# Mutating a minibinder against a bacterial cytoplasmic protein

Target, a bacterial cytoplasmic protein or one domain of it: MTLNKSEVNIYRMNTIENSLDKIAENILHLDEASLDFLWDKYKTKMEQFSFTQEWEKSVIIFSIINSVRVKNVIFNEQILSKQANAEKAAAPKRPHGKPNLKLVK

Starting minibinder, 93 residues: MSLIEQIDKVYDEALELEEEALAVGPELASHLAVFFEPLYGFLSFLRGLVVEILDSGDNDEKLLKVIEKDFNEDKEIFYKIKEKIKEYIKENQ

Structure prediction before any mutation:
Amino acid sequence: MTLNKSEVNIYRMNTIENSLDKIAENILHLDEASLDFLWDKYKTKMEQFSFTQEWEKSVIIFSIINSVRVKNVIFNEQILSKQANAEKAAAPKRPHGKPNLKLVK
Amino acid sequence: MSLIEQIDKVYDEALELEEEALAVGPELASHLAVFFEPLYGFLSFLRGLVVEILDSGDNDEKLLKVIEKDFNEDKEIFYKIKEKIKEYIKENQ
Repeated sequence: MTLNKSEVNIYRMNTIENSLDKIAENILHLDEASLDFLWDKYKTKMEQFSFTQEWEKSVIIFSIINSVRVKNVIFNEQILSKQANAEKAAAPKRPHGKPNLKLVK
Repeated sequence: MSLIEQIDKVYDEALELEEEALAVGPELASHLAVFFEPLYGFLSFLRGLVVEILDSGDNDEKLLKVIEKDFNEDKEIFYKIKEKIKEYIKENQ
């Protein structure tokens, strides 16, 4: 099958989407030690600011890793808190929405 | 200084730094957007969790400590990067 230039661009977009999905799936399934290793590695790369696309890539990767790391750390503590409160009381309260900090300021 | 006030302070300092970068030029501001946008979202997320916990009347001290620890990590990273960005701006004005 021979692809014209428009079809090559569509194929590249689908390939990018598949790669992003695989990366997200792999990061979500990392164990804690592996996730912390990547977090420390890319934190260090991001702290070495430079006006380069290599630095931009490090920041993007750190942001993805950090989102999952923060989710694991905070939500695990929320689960433990709900279990402890359930021993003493009725249904726990759920966290509500995410306020927009920019509008508050 | 409360945790909410500390989060707001870092948010405000990030906004000021972004304005400084824009004053240098749109290329630097565009370059730094990959850093600023996730930072604003993350600070807003942490702030929202703290407000919800404090408003609920169930002061979960362990959860607040976990949130504060994550915030302090992000604050330390922000200030290290801010120092480097300000050095760059100084050298390129």

The binder's second and third helices cover a largely helical site, running from the target's Phe49–Thr52 loop and Trp55 to Val70, Ile74 and Glu77. All structures and outcomes here are computed predictions, not laboratory measurements.

Each candidate is compared with the baseline, the best design so far. Mutated residues are the binder's, and the residues they contact are the target's.

## L46F + K80E + I85F

Leu46 grazes Ile74, Lys80 forms a salt bridge with Glu47, and Ile85 packs against Phe49. What do two phenylalanines and a charge reversal do?

Result: The candidate scores below the baseline. Phe46 reaches Val70, but Phe85 only brushes Phe49. Glu80 puts like charges together at Glu47, a plausible cost.

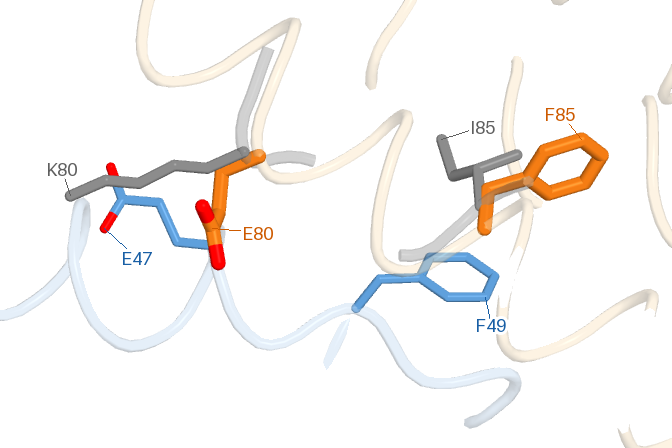
K80E and I85F beside target Glu47 and Phe49, with old side chains gray, new ones orange and target residues blue. These views use one predicted model apiece and draw its polar contacts as dashes; the text counts only contacts that most of the models share.

## H31Q + D74E + K80A

His31 nestles among Phe49, Phe51, Thr52, Trp55 and Glu56, hydrogen-bonding to Glu56 and the Ser50 backbone. Asp74 grazes Asn66, and Lys80 pairs with Glu47. How do the replacements fare?

Result: They are predicted to impair binding, and the pose shifts. Gln31 makes backbone hydrogen bonds but loses Phe49, Glu74 makes only glancing contacts, and Ala80 leaves Glu47. Either loss could matter.

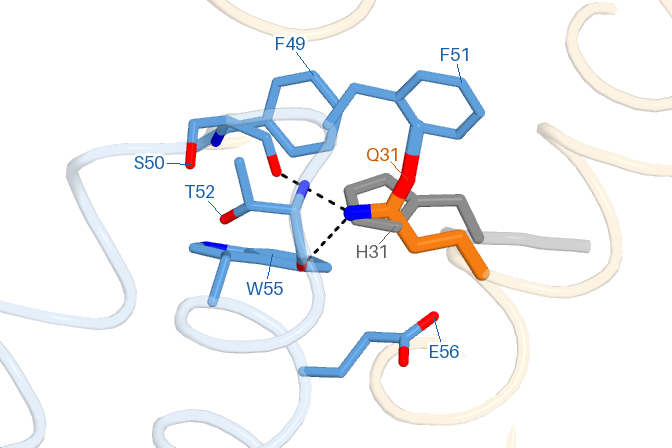
H31Q with target Phe49, Ser50, Phe51, Thr52, Trp55 and Glu56.

## A23K + V34P

Ala23 has no steady target contact, while Val34 rests on Glu56, Val59 and Ile60. What happens with lysine and proline?

Result: The pair is predicted to be damaging. Lys23 stays clear of the target. Pro34 makes only light contacts and may also strain its helix.

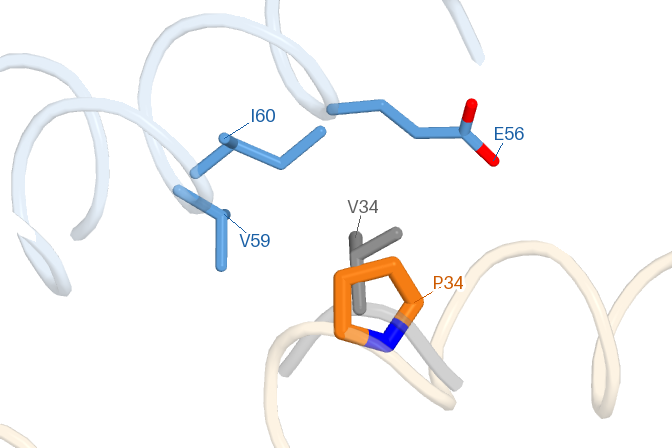
V34P with target Glu56, Val59 and Ile60.

## E52L + E73P

Glu52 lacks a steady partner. Glu73 lies against Trp39 and forms a salt bridge with Arg69. What follows when both acids go?

Result: The baseline scores above this candidate. Leu52 finds Ala86, but Pro73 only skims Trp39. The lost bridge and a proline within a helix probably outweigh the gain.

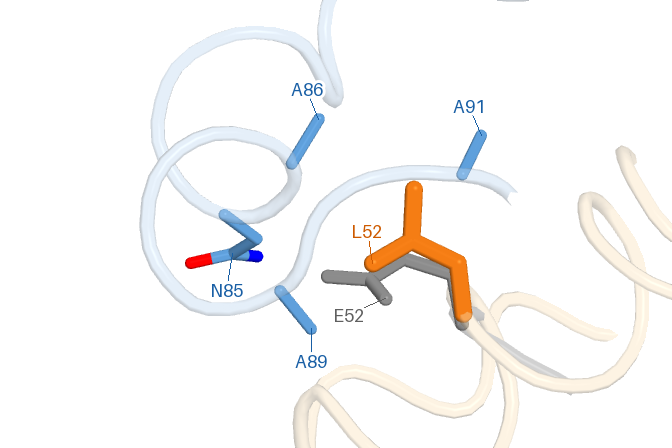
E52L with target Asn85, Ala86, Ala89 and Ala91, the old binder overlaid on the new pose.

## Y11D + V34D

Tyr11 sits away from the interface, and Val34 contacts Glu56, Val59 and Ile60. How do two aspartates fare?

Result: Predicted binding is impaired. Asp11 makes no steady contact. Asp34 gives up valine's packing and sits near Glu56, where repulsion is likely.

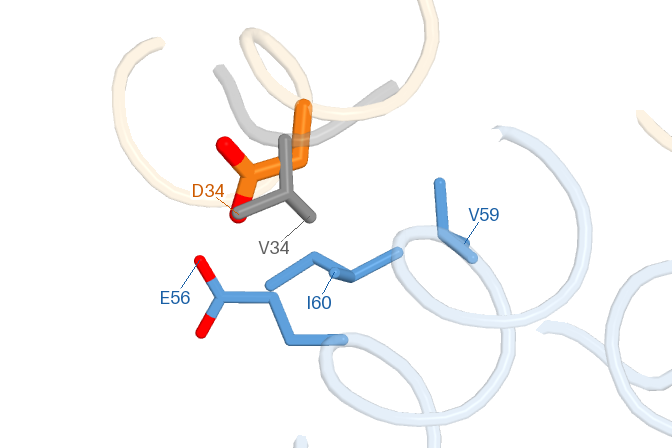
V34D with target Glu56, Val59 and Ile60.

## L32E + L63I + I81M

Leu32 touches Phe49 and Trp55, Leu63 touches Glu77, and Ile81 touches Met46 and Glu47. What do these mutations do together?

Result: They are predicted to be severely damaging. Ile63 keeps Glu77, Glu32 keeps only Phe49, and Met81 lies against Met46, Phe49 and Trp55 as the pose shifts. A charge beside aromatic rings or a longer side chain at 81 may be responsible.

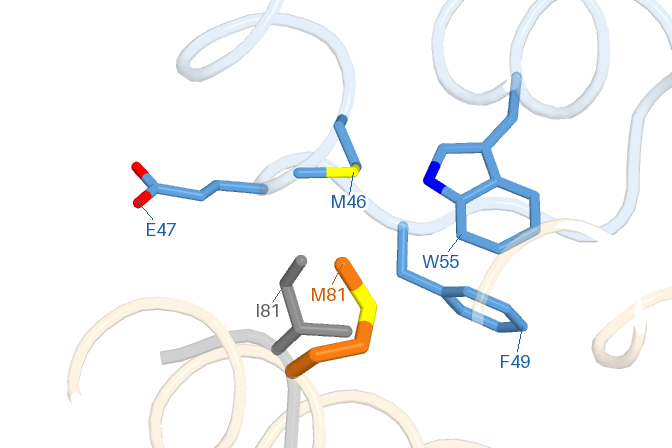
I81M with target Met46, Glu47, Phe49 and Trp55.

## F35N + I81L + Y88L

Phe35 covers Met46 and Trp55, Ile81 meets Met46 and Glu47, and Tyr88 lies on Phe49 and Phe51. How does the interface respond?

Result: The candidate scores far below the baseline. Its placement is too uncertain to read contacts from, though removing two rings from a hydrophobic patch is a plausible cause.

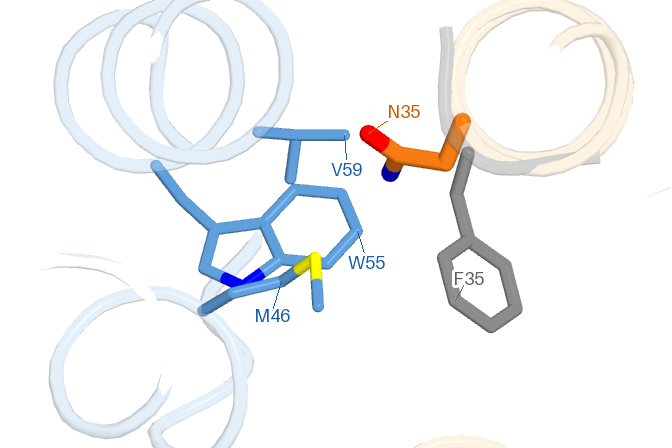
F35N overlaid on the baseline's pose, with target Met46, Trp55 and Val59.

## L28S + E37W + K80R

Leu28 leans on Phe51, Glu37 has no steady partner, and Lys80 pairs with Glu47. What do serine, tryptophan and arginine bring?

Result: Together they are predicted to impair binding, with a shifted pose. Arg80 preserves the salt bridge and Trp37 finds no partner. Ser28 hardly reaches Phe51, suggesting a cost in hydrophobic cover.

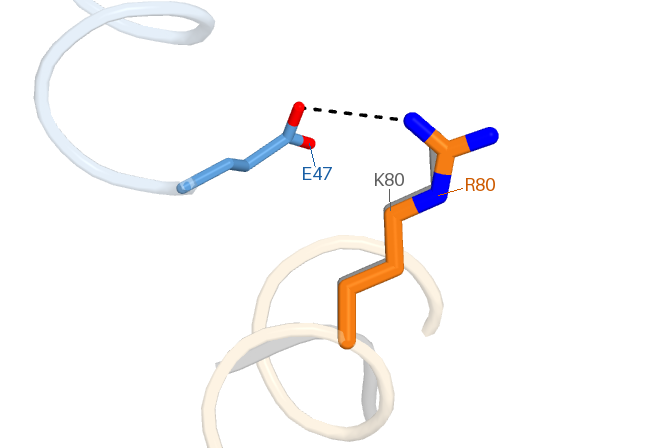
K80R with target Glu47.

## H31M + L49Y + K84H

His31 hydrogen-bonds and packs by the Phe49 loop, Leu49 touches Ile74, and Lys84 lies along Phe49. What is the combined effect?

Result: The predicted damage is large, and the binder moves. Met31 keeps the packing without the hydrogen bonds, Tyr49 switches to Gln78, and His84 switches to Gln48. Trading two hydrophobic partners for polar ones may hurt.

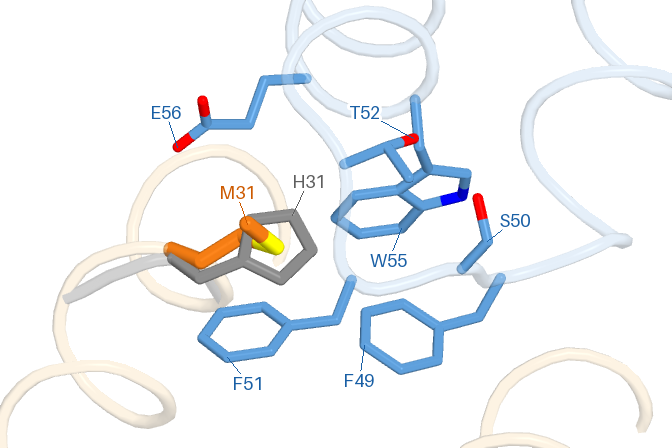
H31M with target Phe49, Ser50, Phe51, Thr52, Trp55 and Glu56.

## Y11K + L32G + F45N

Tyr11 is off the interface, Leu32 contacts Phe49 and Trp55, and Phe45 grazes Val70, Ile74 and Phe75. What happens when all three are replaced?

Result: The mutations are predicted to be tolerated, scoring about level with the baseline, which stays. The pose shifts, Lys11 and Gly32 have no steady contacts, and Asn45 brushes Val70. Leu32 seems dispensable in this setting.

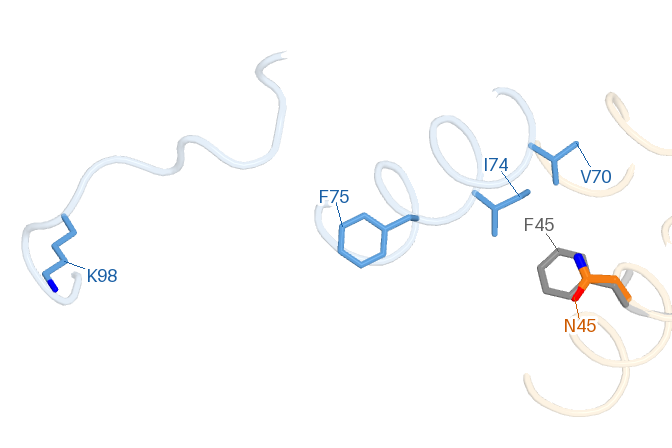
F45N with target Val70, Ile74, Phe75 and Lys98.

## V10L + V34A + E52A

Of these, only Val34 steadily contacts the target, at Glu56, Val59 and Ile60. How does this combination compare?

Result: It scores below the baseline, in a shifted pose. Leu10 and Ala52 remain unengaged, and Ala34 only skims valine's partners, probably being too small to fill the space.

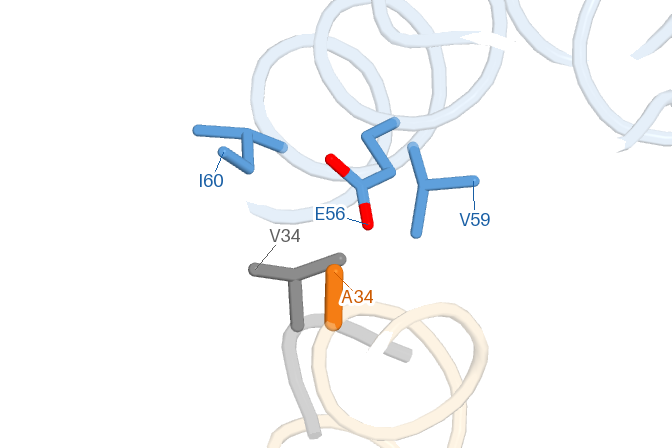
V34A with target Glu56, Val59 and Ile60.

## H31F + L32G

His31 and Leu32 both touch Phe49 and Trp55. What do phenylalanine and glycine do side by side?

Result: They are predicted to impair binding severely. Phe31 packs broadly without histidine's hydrogen bonds, and Gly32 loses contact. Since L32G was tolerated earlier, the trouble may lie in Phe31 or in the pairing.

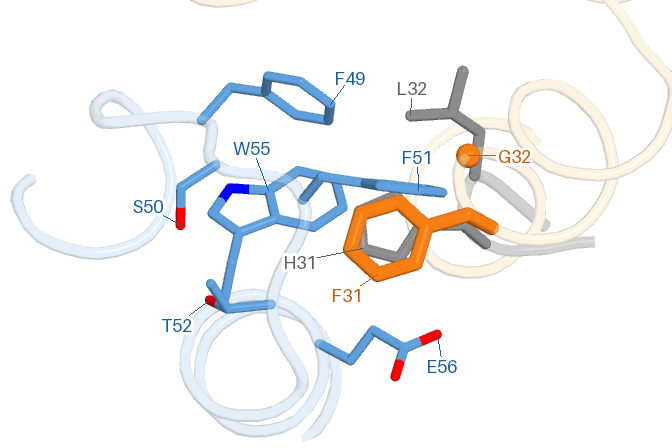
H31F and L32G with target Phe49, Ser50, Phe51, Thr52, Trp55 and Glu56.

## H31A + F45E + I81F

His31 sits by the Phe49 loop, Phe45 grazes Val70, Ile74 and Phe75, and Ile81 meets Met46 and Glu47. What follows from changing their sizes and adding a charge?

Result: The candidate falls far below the baseline, and no reliable binding position emerges. A cavity at 31, an acid near hydrophobic residues or crowding at 81 could each contribute.

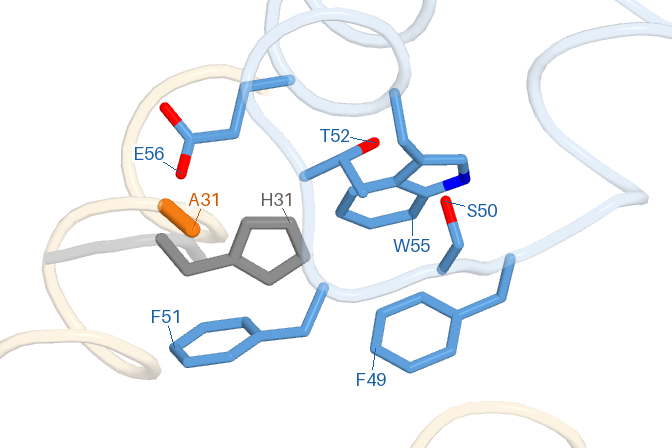
H31A with target Phe49, Ser50, Phe51, Thr52, Trp55 and Glu56.

## H31F + D74N + I81T

His31 contacts the Phe49 loop, Trp55 and Glu56, Asp74 grazes Asn66, and Ile81 rests on Met46 and Glu47. How does this set fare?

Result: It is predicted to be advantageous, and all three mutations enter the baseline. Phe31 retains histidine's packing partners, Asn74 hydrogen-bonds to Asn66, and Thr81 lightly touches Met46, Glu47 and Trp55. Phe31 may work when Leu32 remains beside it, though no mutation can be credited alone.

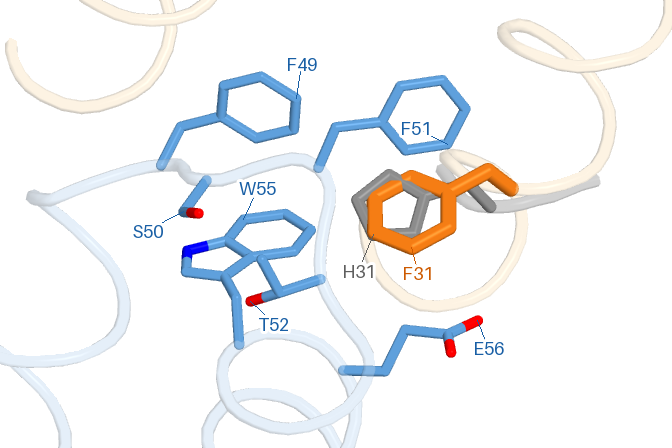
H31F with target Phe49, Ser50, Phe51, Thr52, Trp55 and Glu56.

## F45Y + D70E

In the new baseline, Phe45 packs against Val70 and Asp70 forms a salt bridge with Arg69. What do slightly larger relatives do?

Result: They are predicted to improve binding, and both are carried forward. Tyr45 stays on Val70. Glu70 keeps the bridge and adds contact with Val73, so its extra reach may help.

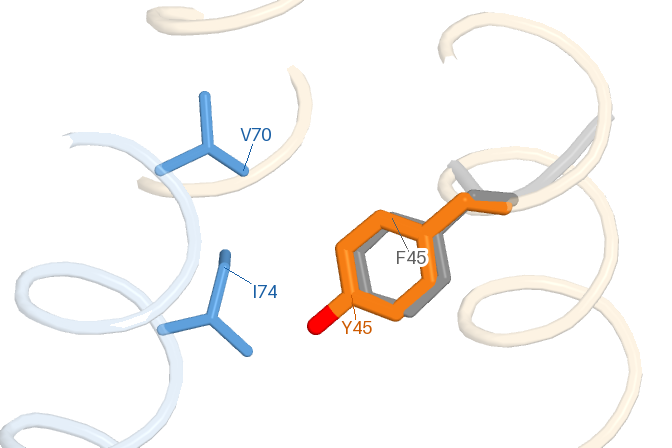
F45Y with target Val70 and Ile74.

## I67Y + T81W

Ile67 skims Ile74, and Thr81 lightly touches Met46, Glu47 and Trp55. What happens with large rings at both?

Result: The candidate scores far below the baseline. Tyr67 packs on Ile74 and hydrogen-bonds to Gln78, and Trp81 meets Trp55. However, binder Tyr45 leaves target Val70 and binder Asn74 loses its bond to target Asn66, suggesting that the bulk disturbs the wider fit.

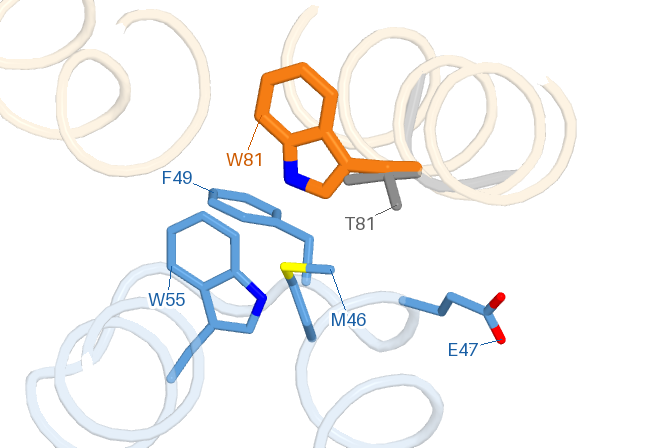
T81W with target Met46, Glu47, Phe49 and Trp55, the old binder overlaid on the new pose.

## What this target wants

The best design carries H31F + F45Y + D70E + D74N + I81T. It scores far above the start, and its interface is predicted with confidence.

Final sequence: MSLIEQIDKVYDEALELEEEALAVGPELASFLAVFFEPLYGFLSYLRGLVVEILDSGDNDEKLLKVIEKEFNENKEIFYKTKEKIKEYIKENQ

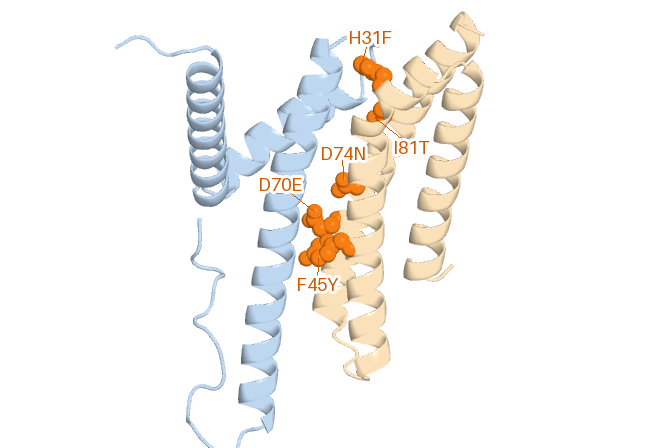
The final complex, with the target pale blue, the binder pale orange and the mutated side chains as orange spheres.

The predictions favor hydrophobic cover for the target's Met46, Phe49, Phe51 and Trp55, supplied by binder Leu28, Phe31 together with Leu32, Phe35 and Tyr88. Binder position 34 does best with valine against target Val59. Further along, binder Phe42 and Tyr45 cover target Val70, and binder Leu49 covers target Ile74.

The favored polar arrangement places binder Glu70 and Glu73 by target Arg69, binder Asn74 by target Asn66, and binder Lys80 by target Glu47. Binder position 81 appears to suit a compact side chain such as threonine.

The predictions disfavor prolines in the contact helices, acids facing target Glu47 or Glu56, and long or bulky residues at binder position 81. Because mutations were always tested in groups, these preferences remain inferences.